# Designing a nanobody against a Moniliophthora roreri serine protease inhibitor

The target, a serine protease inhibitor from Moniliophthora roreri: MPLETGYYFIQNRKKYLGHSDEEPLLPQRVIVLPGGVEAPKWFVEKVDDNLYIIKIDDHPTAKIDDKVFAITVDRGKFDKWHIIDDERGGKNSYVITTEERYNGWVAPEEPEDQILCRPLIVGPSFPPFYPPNETFQFFRVDK

The starting nanobody, numbered sequentially along the chain: QVQLQESGGGLVQAGGSLRLSCAASGNTSVLVNAGWYRQAPGKEREFVAAIYPPGVTNYADSVKGRFTISRDNAKNTVYLQMNSLKPEDTAVYYCASILDGYWGQGTQVTVSS

All structures and changes in binding described here come from computation, not experiment.

## CDR3 and its neighbors

Round 1. What does A50T+I98D, in CDR2 and CDR3, do to the starting nanobody?

Prediction: A large loss. In the parent sequence, A50 only grazes target P124, while I98 rests against target P128. The variant cannot be placed reliably on the target. A charged aspartate is a poor partner for a proline ring, which may explain the result, but the two mutations are not separated.

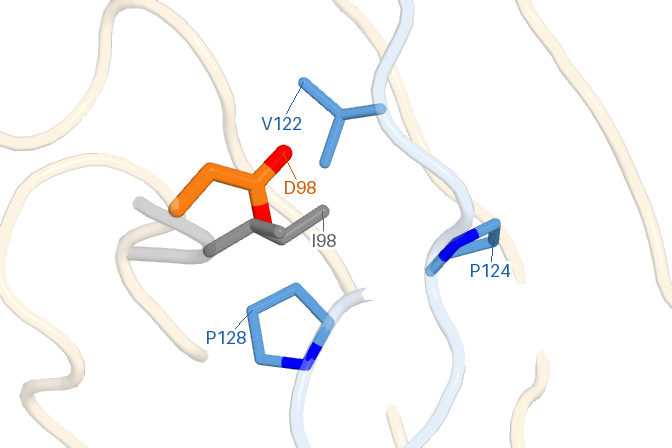
I98D near target V122, P124 and P128, with the variant laid onto the earlier pose, the old side chain gray, the new one orange and target residues blue. The close-ups each come from a single predicted structure, whose polar contacts are dashed; a bond that most other predictions lack is treated as absent in the text.

Round 2. How does D100T, in CDR3, fare?

Prediction: The calculation strongly disfavors it. Binder D100 lies against target R101 and forms a salt bridge with it. Threonine can make hydrogen bonds but has no charge, and no dependable pose emerges, suggesting that the charge pair anchors the complex.

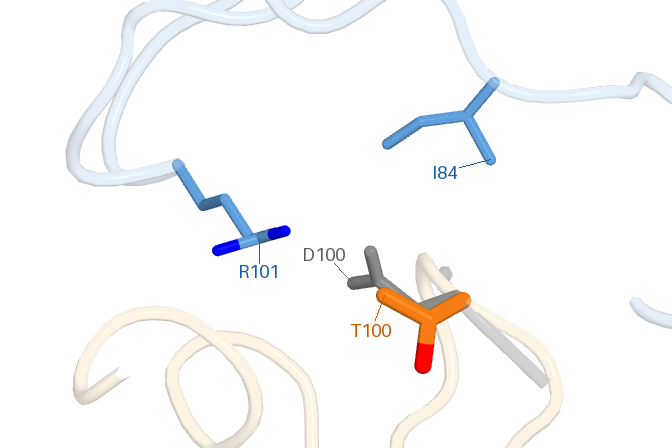
D100T near target I84 and R101, with the variant laid onto the earlier pose.

Round 3. What happens with S29N+D100V, which changes CDR1 and CDR3 together?

Prediction: The pair brings a large loss. Binder S29 hydrogen-bonds to target R101 and the backbone of target E99, and touches target E100. The variant has no trustworthy placement. Valine cannot preserve the binder's D100 salt bridge, which could be reason enough, so we learn little about asparagine at 29.

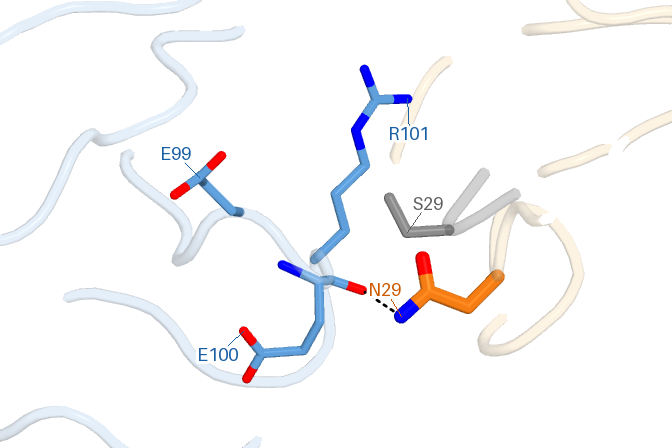
S29N beside target E99, E100 and R101.

Round 4. What about I98L, which moves a branch in one CDR3 side chain?

Prediction: This is a gain, and I98L enters the parent sequence. Leucine keeps isoleucine's contact with target P128 and also reaches target V122. The backbones of binder L98 and L99 now hydrogen-bond to target Y130. In the framework, R45 meets target F126, and Y37 shifts its hydrogen bond from the backbone of target P124 to that of S125. Leucine branches farther from the main chain, which may let CDR3 settle more closely against this nonpolar surface.

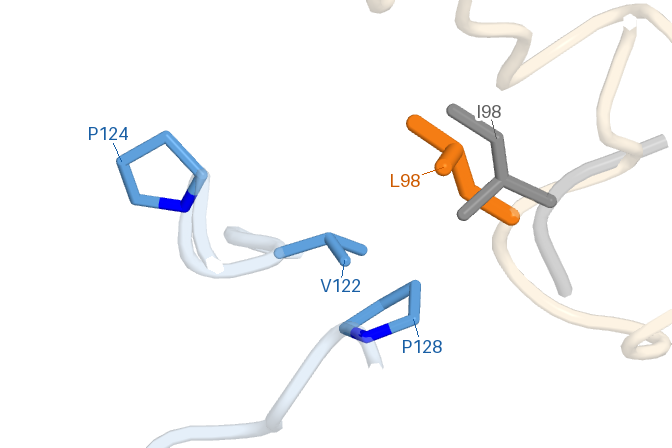
I98L beside target V122, P124 and P128.

## The patches around target V122 and R101

Round 5. How does the new parent sequence respond to Y52A in CDR2?

Prediction: The mutation is disfavored. Binder Y52 covers target V122 and hydrogen-bonds to its backbone, whereas alanine makes no lasting contact. Binder Y37 regains its bond to target P124, but binder N33 loses its bond to the backbone of target R101, and binder D100 sits less snugly against that arginine. A methyl group seems too small to bridge the gap.

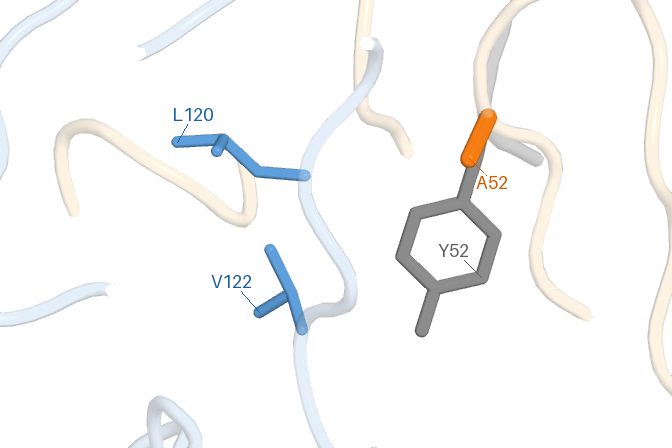
Y52A near target L120 and V122.

Round 6. What follows from D100A, which shortens a CDR3 side chain?

Prediction: A large loss follows. Alanine offers nothing to replace the salt bridge with target R101, and the model finds no convincing pose. With threonine and alanine each tested alone, the likeliest lesson is that this position needs its negative charge.

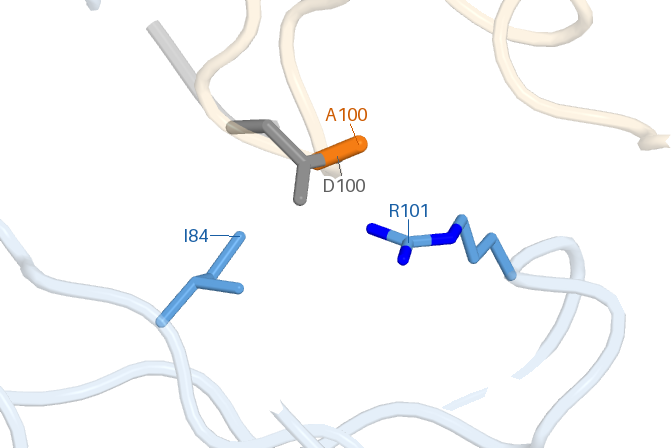
D100A near target I84 and R101.

Round 7. What comes of Y52R+L99R, with an arginine in both CDR2 and CDR3?

Prediction: The calculation weighs heavily against the pair. In the parent sequence, Y52 lies against target V122 and L99 against target Y130, but the variant's position is uncertain. Both mutations bring charge to largely nonpolar contacts, and binder R99 might also be repelled by target R101. Either mutation could be responsible.

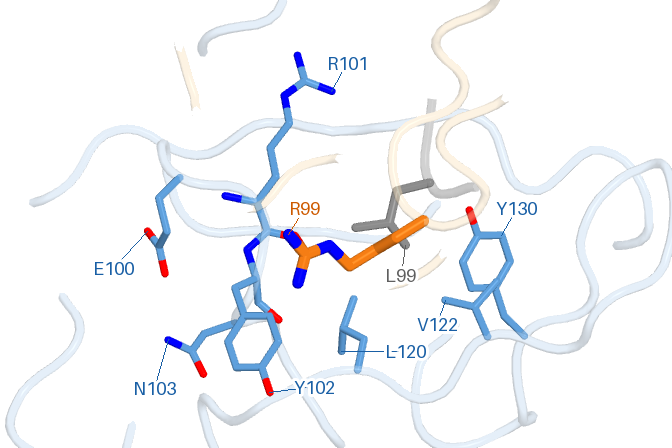
L99R among target E100, R101, Y102, L120, V122 and Y130.

Round 8. Where does S29F, an aromatic mutation in CDR1, leave the design?

Prediction: It leaves it with a large loss. Phenylalanine touches target E100 and R101, but it cannot make serine's hydrogen bond to R101. Binder N33 also loses its bond to that arginine's backbone. This charged patch appears to value a small polar partner over added nonpolar surface.

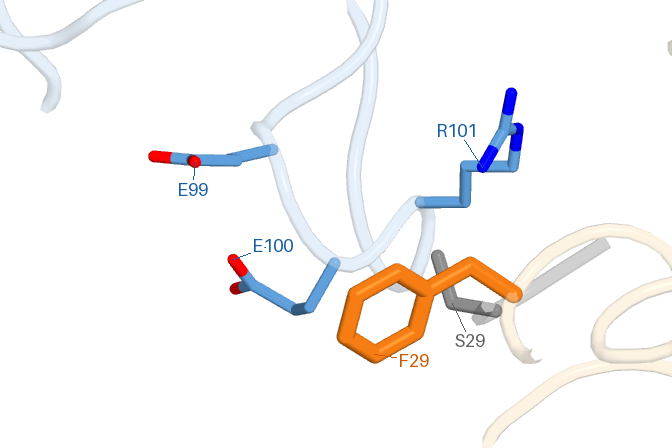
S29F beside target E99, E100 and R101.

Round 9. And Y52V, a branched side chain in CDR2?

Prediction: There is essentially no change, and the parent sequence keeps Y52. Valine still touches target V122, though without tyrosine's hydrogen bond. Binder P54 picks up target P119 and binder L99 picks up target I84, while the binder's backbone bonds to target Y130 and its R45 contact with target F126 disappear. Set beside alanine, valine suggests that nonpolar contact with V122 matters more than the hydrogen bond.

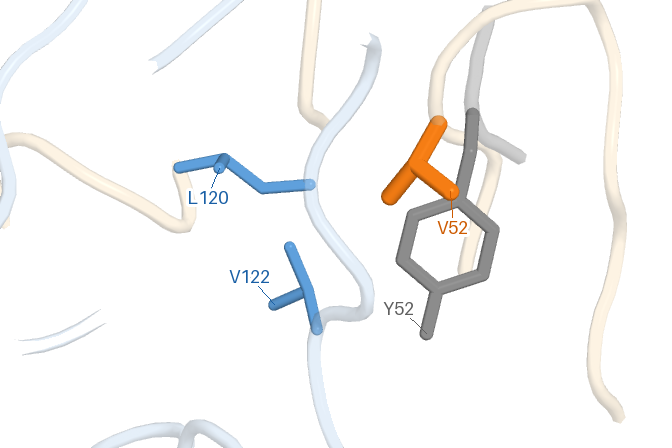
Y52V near target L120 and V122.

## The loops facing target Y102 and Y130

Round 10. What is the effect of L99N, a polar side chain of similar size in CDR3?

Prediction: It is strongly disfavored by the calculation. Binder L99 leans on target Y130 and hydrogen-bonds to it through the backbone. With asparagine, no reliable complex is found. Matching size is apparently not enough, perhaps because an amide gives up water at a cost that this site cannot repay.

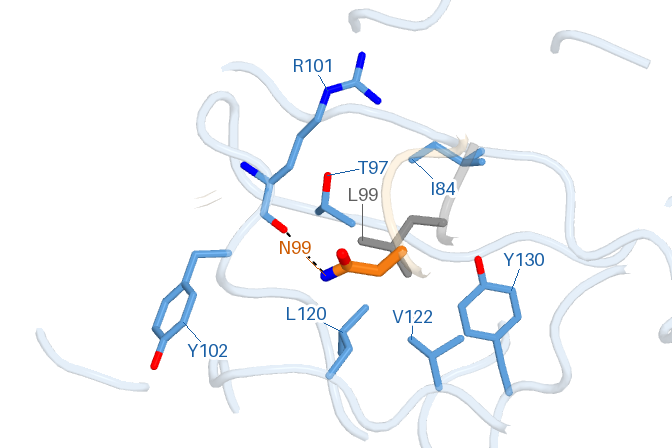
L99N among target I84, T97, R101, L120, V122 and Y130.

Round 11. How do the opposite charges of Y52D+P54K fare in CDR2?

Prediction: Together they give a large loss. Binder Y52 normally engages target V122, while binder P54 just brushes target Y102. The variant has no well-defined pose. Aspartate is ill suited to covering a valine, and removing proline may loosen the loop, but we cannot divide the blame.

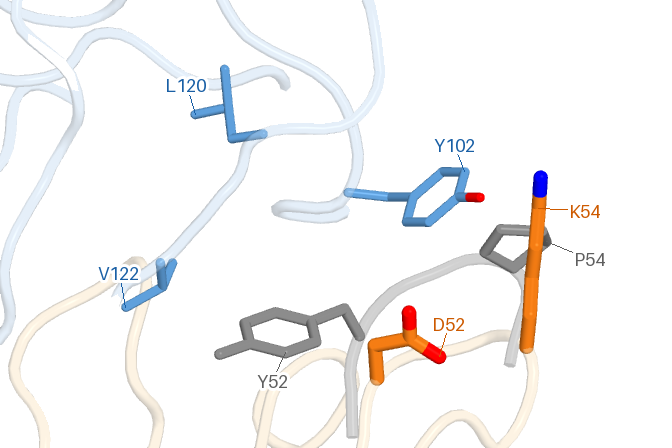
Y52D+P54K near target Y102, L120 and V122.

Round 12. What does P53V+L99Y, in CDR2 and CDR3, bring?

Prediction: The calculation disfavors it by a wide margin. Binder P53 nestles against target Y102 and P119, and binder L99 against target Y130. The variant cannot be positioned with confidence. Valine lacks proline's backbone constraint and tyrosine needs more room than leucine, so either could disturb the fit.

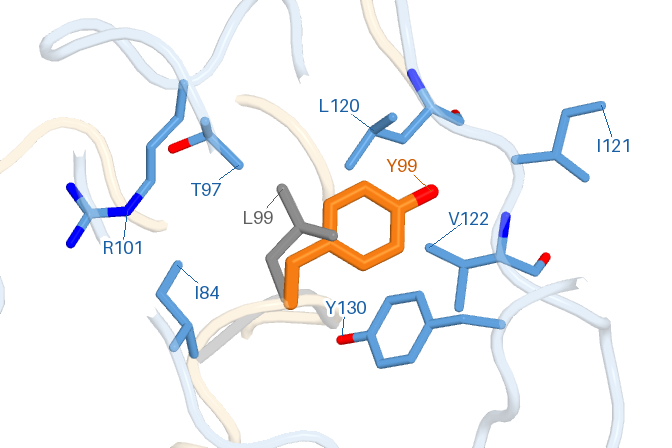
L99Y among target I84, T97, R101, L120, V122 and Y130, with the variant laid onto the earlier pose.

Round 13. What should we expect of S29K+L98F, in CDR1 and CDR3?

Prediction: We get a large loss, with no credible pose. Lysine replaces the serine that bonds to target R101, potentially bringing like charges together. Phenylalanine replaces the leucine that fits against target V122 and P128, and may crowd them. These remain guesses, since neither mutation is tested alone.

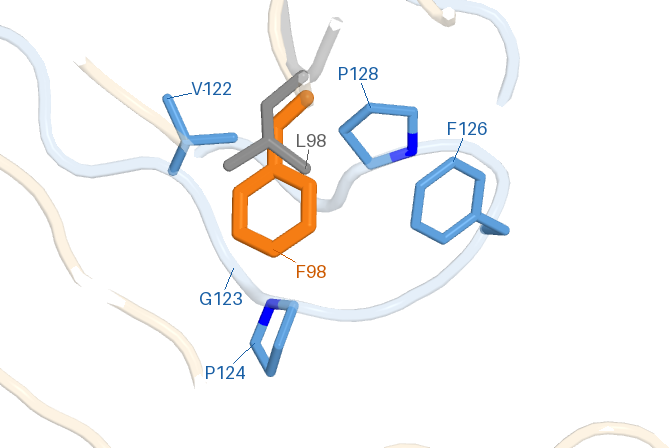
L98F beside target V122, P124, F126 and P128.

## Along the target loop from P119 to Y130

Round 14. How does N33Y+V56I, in CDR1 and CDR2, compare with the parent sequence?

Prediction: The calculation favors it, and both mutations are carried forward. Binder N33 bonds to the backbone of target R101. Tyrosine instead bonds to the backbones of target Y102 and L120, and lays its ring against Y102, L120 and V122. Binder Y52 loses its hold on target V122, and binder Y37 switches from target S125 back to P124. Neither valine nor isoleucine at 56 makes a persistent contact, so Y33 is the more plausible source of the gain, although no variant isolates it.

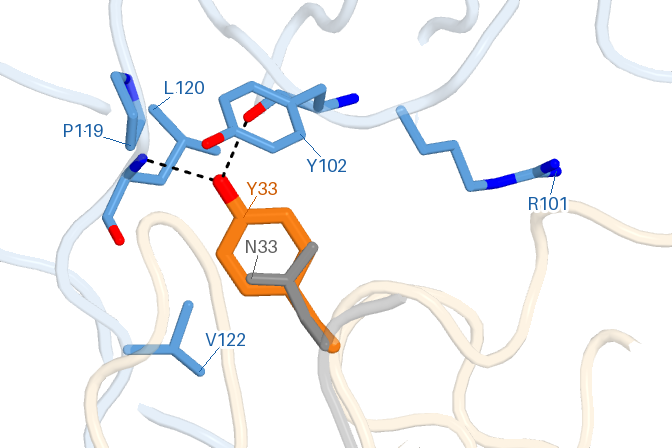
N33Y among target R101, Y102, P119, L120 and V122.

Round 15. What does N58L, a nonpolar mutation in CDR2, do?

Prediction: It gives a gain and joins the parent sequence. Asparagine has no consistent partner on the target, whereas leucine reaches target P124. Binder Y52 recovers its contact and hydrogen bond with target V122, and binder P54 meets target P119. Leucine suits the hydrocarbon face of a proline, and this foothold may steady CDR2 as a whole.

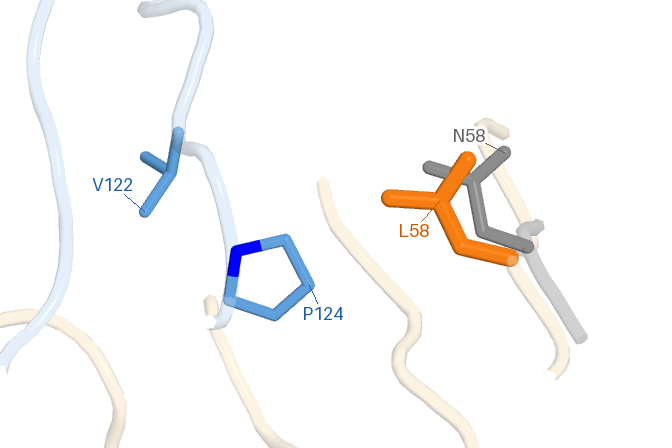
N58L near target V122 and P124.

Round 16. What happens when P53A+P54L replaces the adjacent CDR2 prolines?

Prediction: The result is a large loss. Binder A53 keeps the contact with target Y102 but loses P119, while binder L54 still touches target P119. Binder Y33 also stops resting against target Y102, and binder L99 parts from target I84. The prolines may hold the loop in a shape that supports the wider interface, though their separate roles are unresolved.

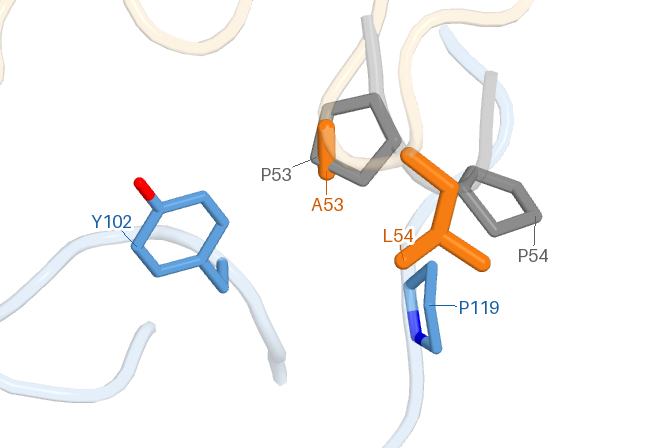
P53A+P54L beside target Y102 and P119.

Round 17. How does L99F, an aromatic mutation in CDR3, fare?

Prediction: It is heavily disfavored, and L99 stays. Leucine touches target I84 and Y130, and phenylalanine extends this to target V95, L120 and V122. Binder L98 also regains a backbone bond to target Y130. However, binder Y52 loses its hydrogen bond to target V122, and binder P54 leaves target P119. The ring may push CDR2 out of place, but the contacts do not readily explain so large a loss.

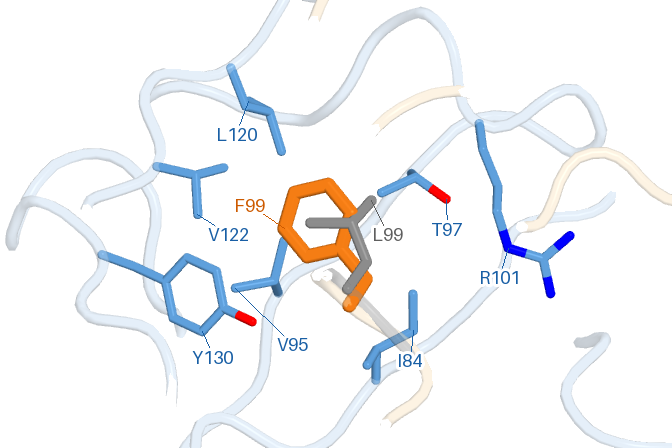
L99F among target I84, V95, T97, R101, L120, V122 and Y130.

## What the target wants

The best design carries N33Y+V56I+N58L+I98L. It has a confidently modelled interface and shows a large predicted gain over the starting nanobody.

Its sequence: QVQLQESGGGLVQAGGSLRLSCAASGNTSVLVYAGWYRQAPGKEREFVAAIYPPGITLYADSVKGRFTISRDNAKNTVYLQMNSLKPEDTAVYYCASLLDGYWGQGTQVTVSS

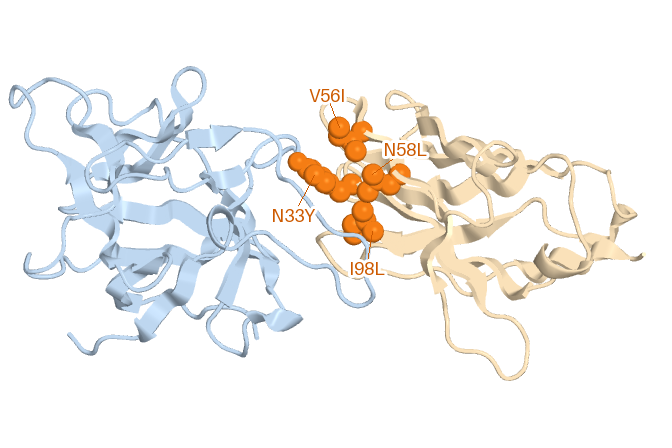
The whole final complex, with the target pale blue, the binder pale orange and the side chains that differ from the start as orange spheres.

Around target R101, the predictions favor precise polar partners. Binder position 100 calls for aspartate, which forms the salt bridge and, in the final model, also hydrogen-bonds to target N50. Position 29 does best with its small, hydrogen-bonding serine, and binder V32 adds contact with target R101 and Y102.

Along the target loop from P119 to Y130, they favor well-fitted nonpolar side chains. Leucine suits binder position 58 against target P124, position 98 against V122, and position 99 against I84 and Y130. Binder position 52 needs enough nonpolar bulk to reach target V122, which tyrosine and valine both supply. Tyrosine at 33, favored together with I56, combines ring contacts with hydrogen bonds to the target backbone. The binder's P53 and P54 meet target P119, while its framework residues Y37 and F47 engage target P124 and its W103 covers target F126.

The predictions argue against neutralizing binder D100, putting a bulky ring at 29, trimming 52 to alanine, replacing both CDR2 prolines, or making 99 polar or aromatic. Charges on the nonpolar contacts also look unpromising, though they appear only in paired mutations. Above all, the calculations favor a side chain that fits alongside its neighbors over one that merely touches more of the target.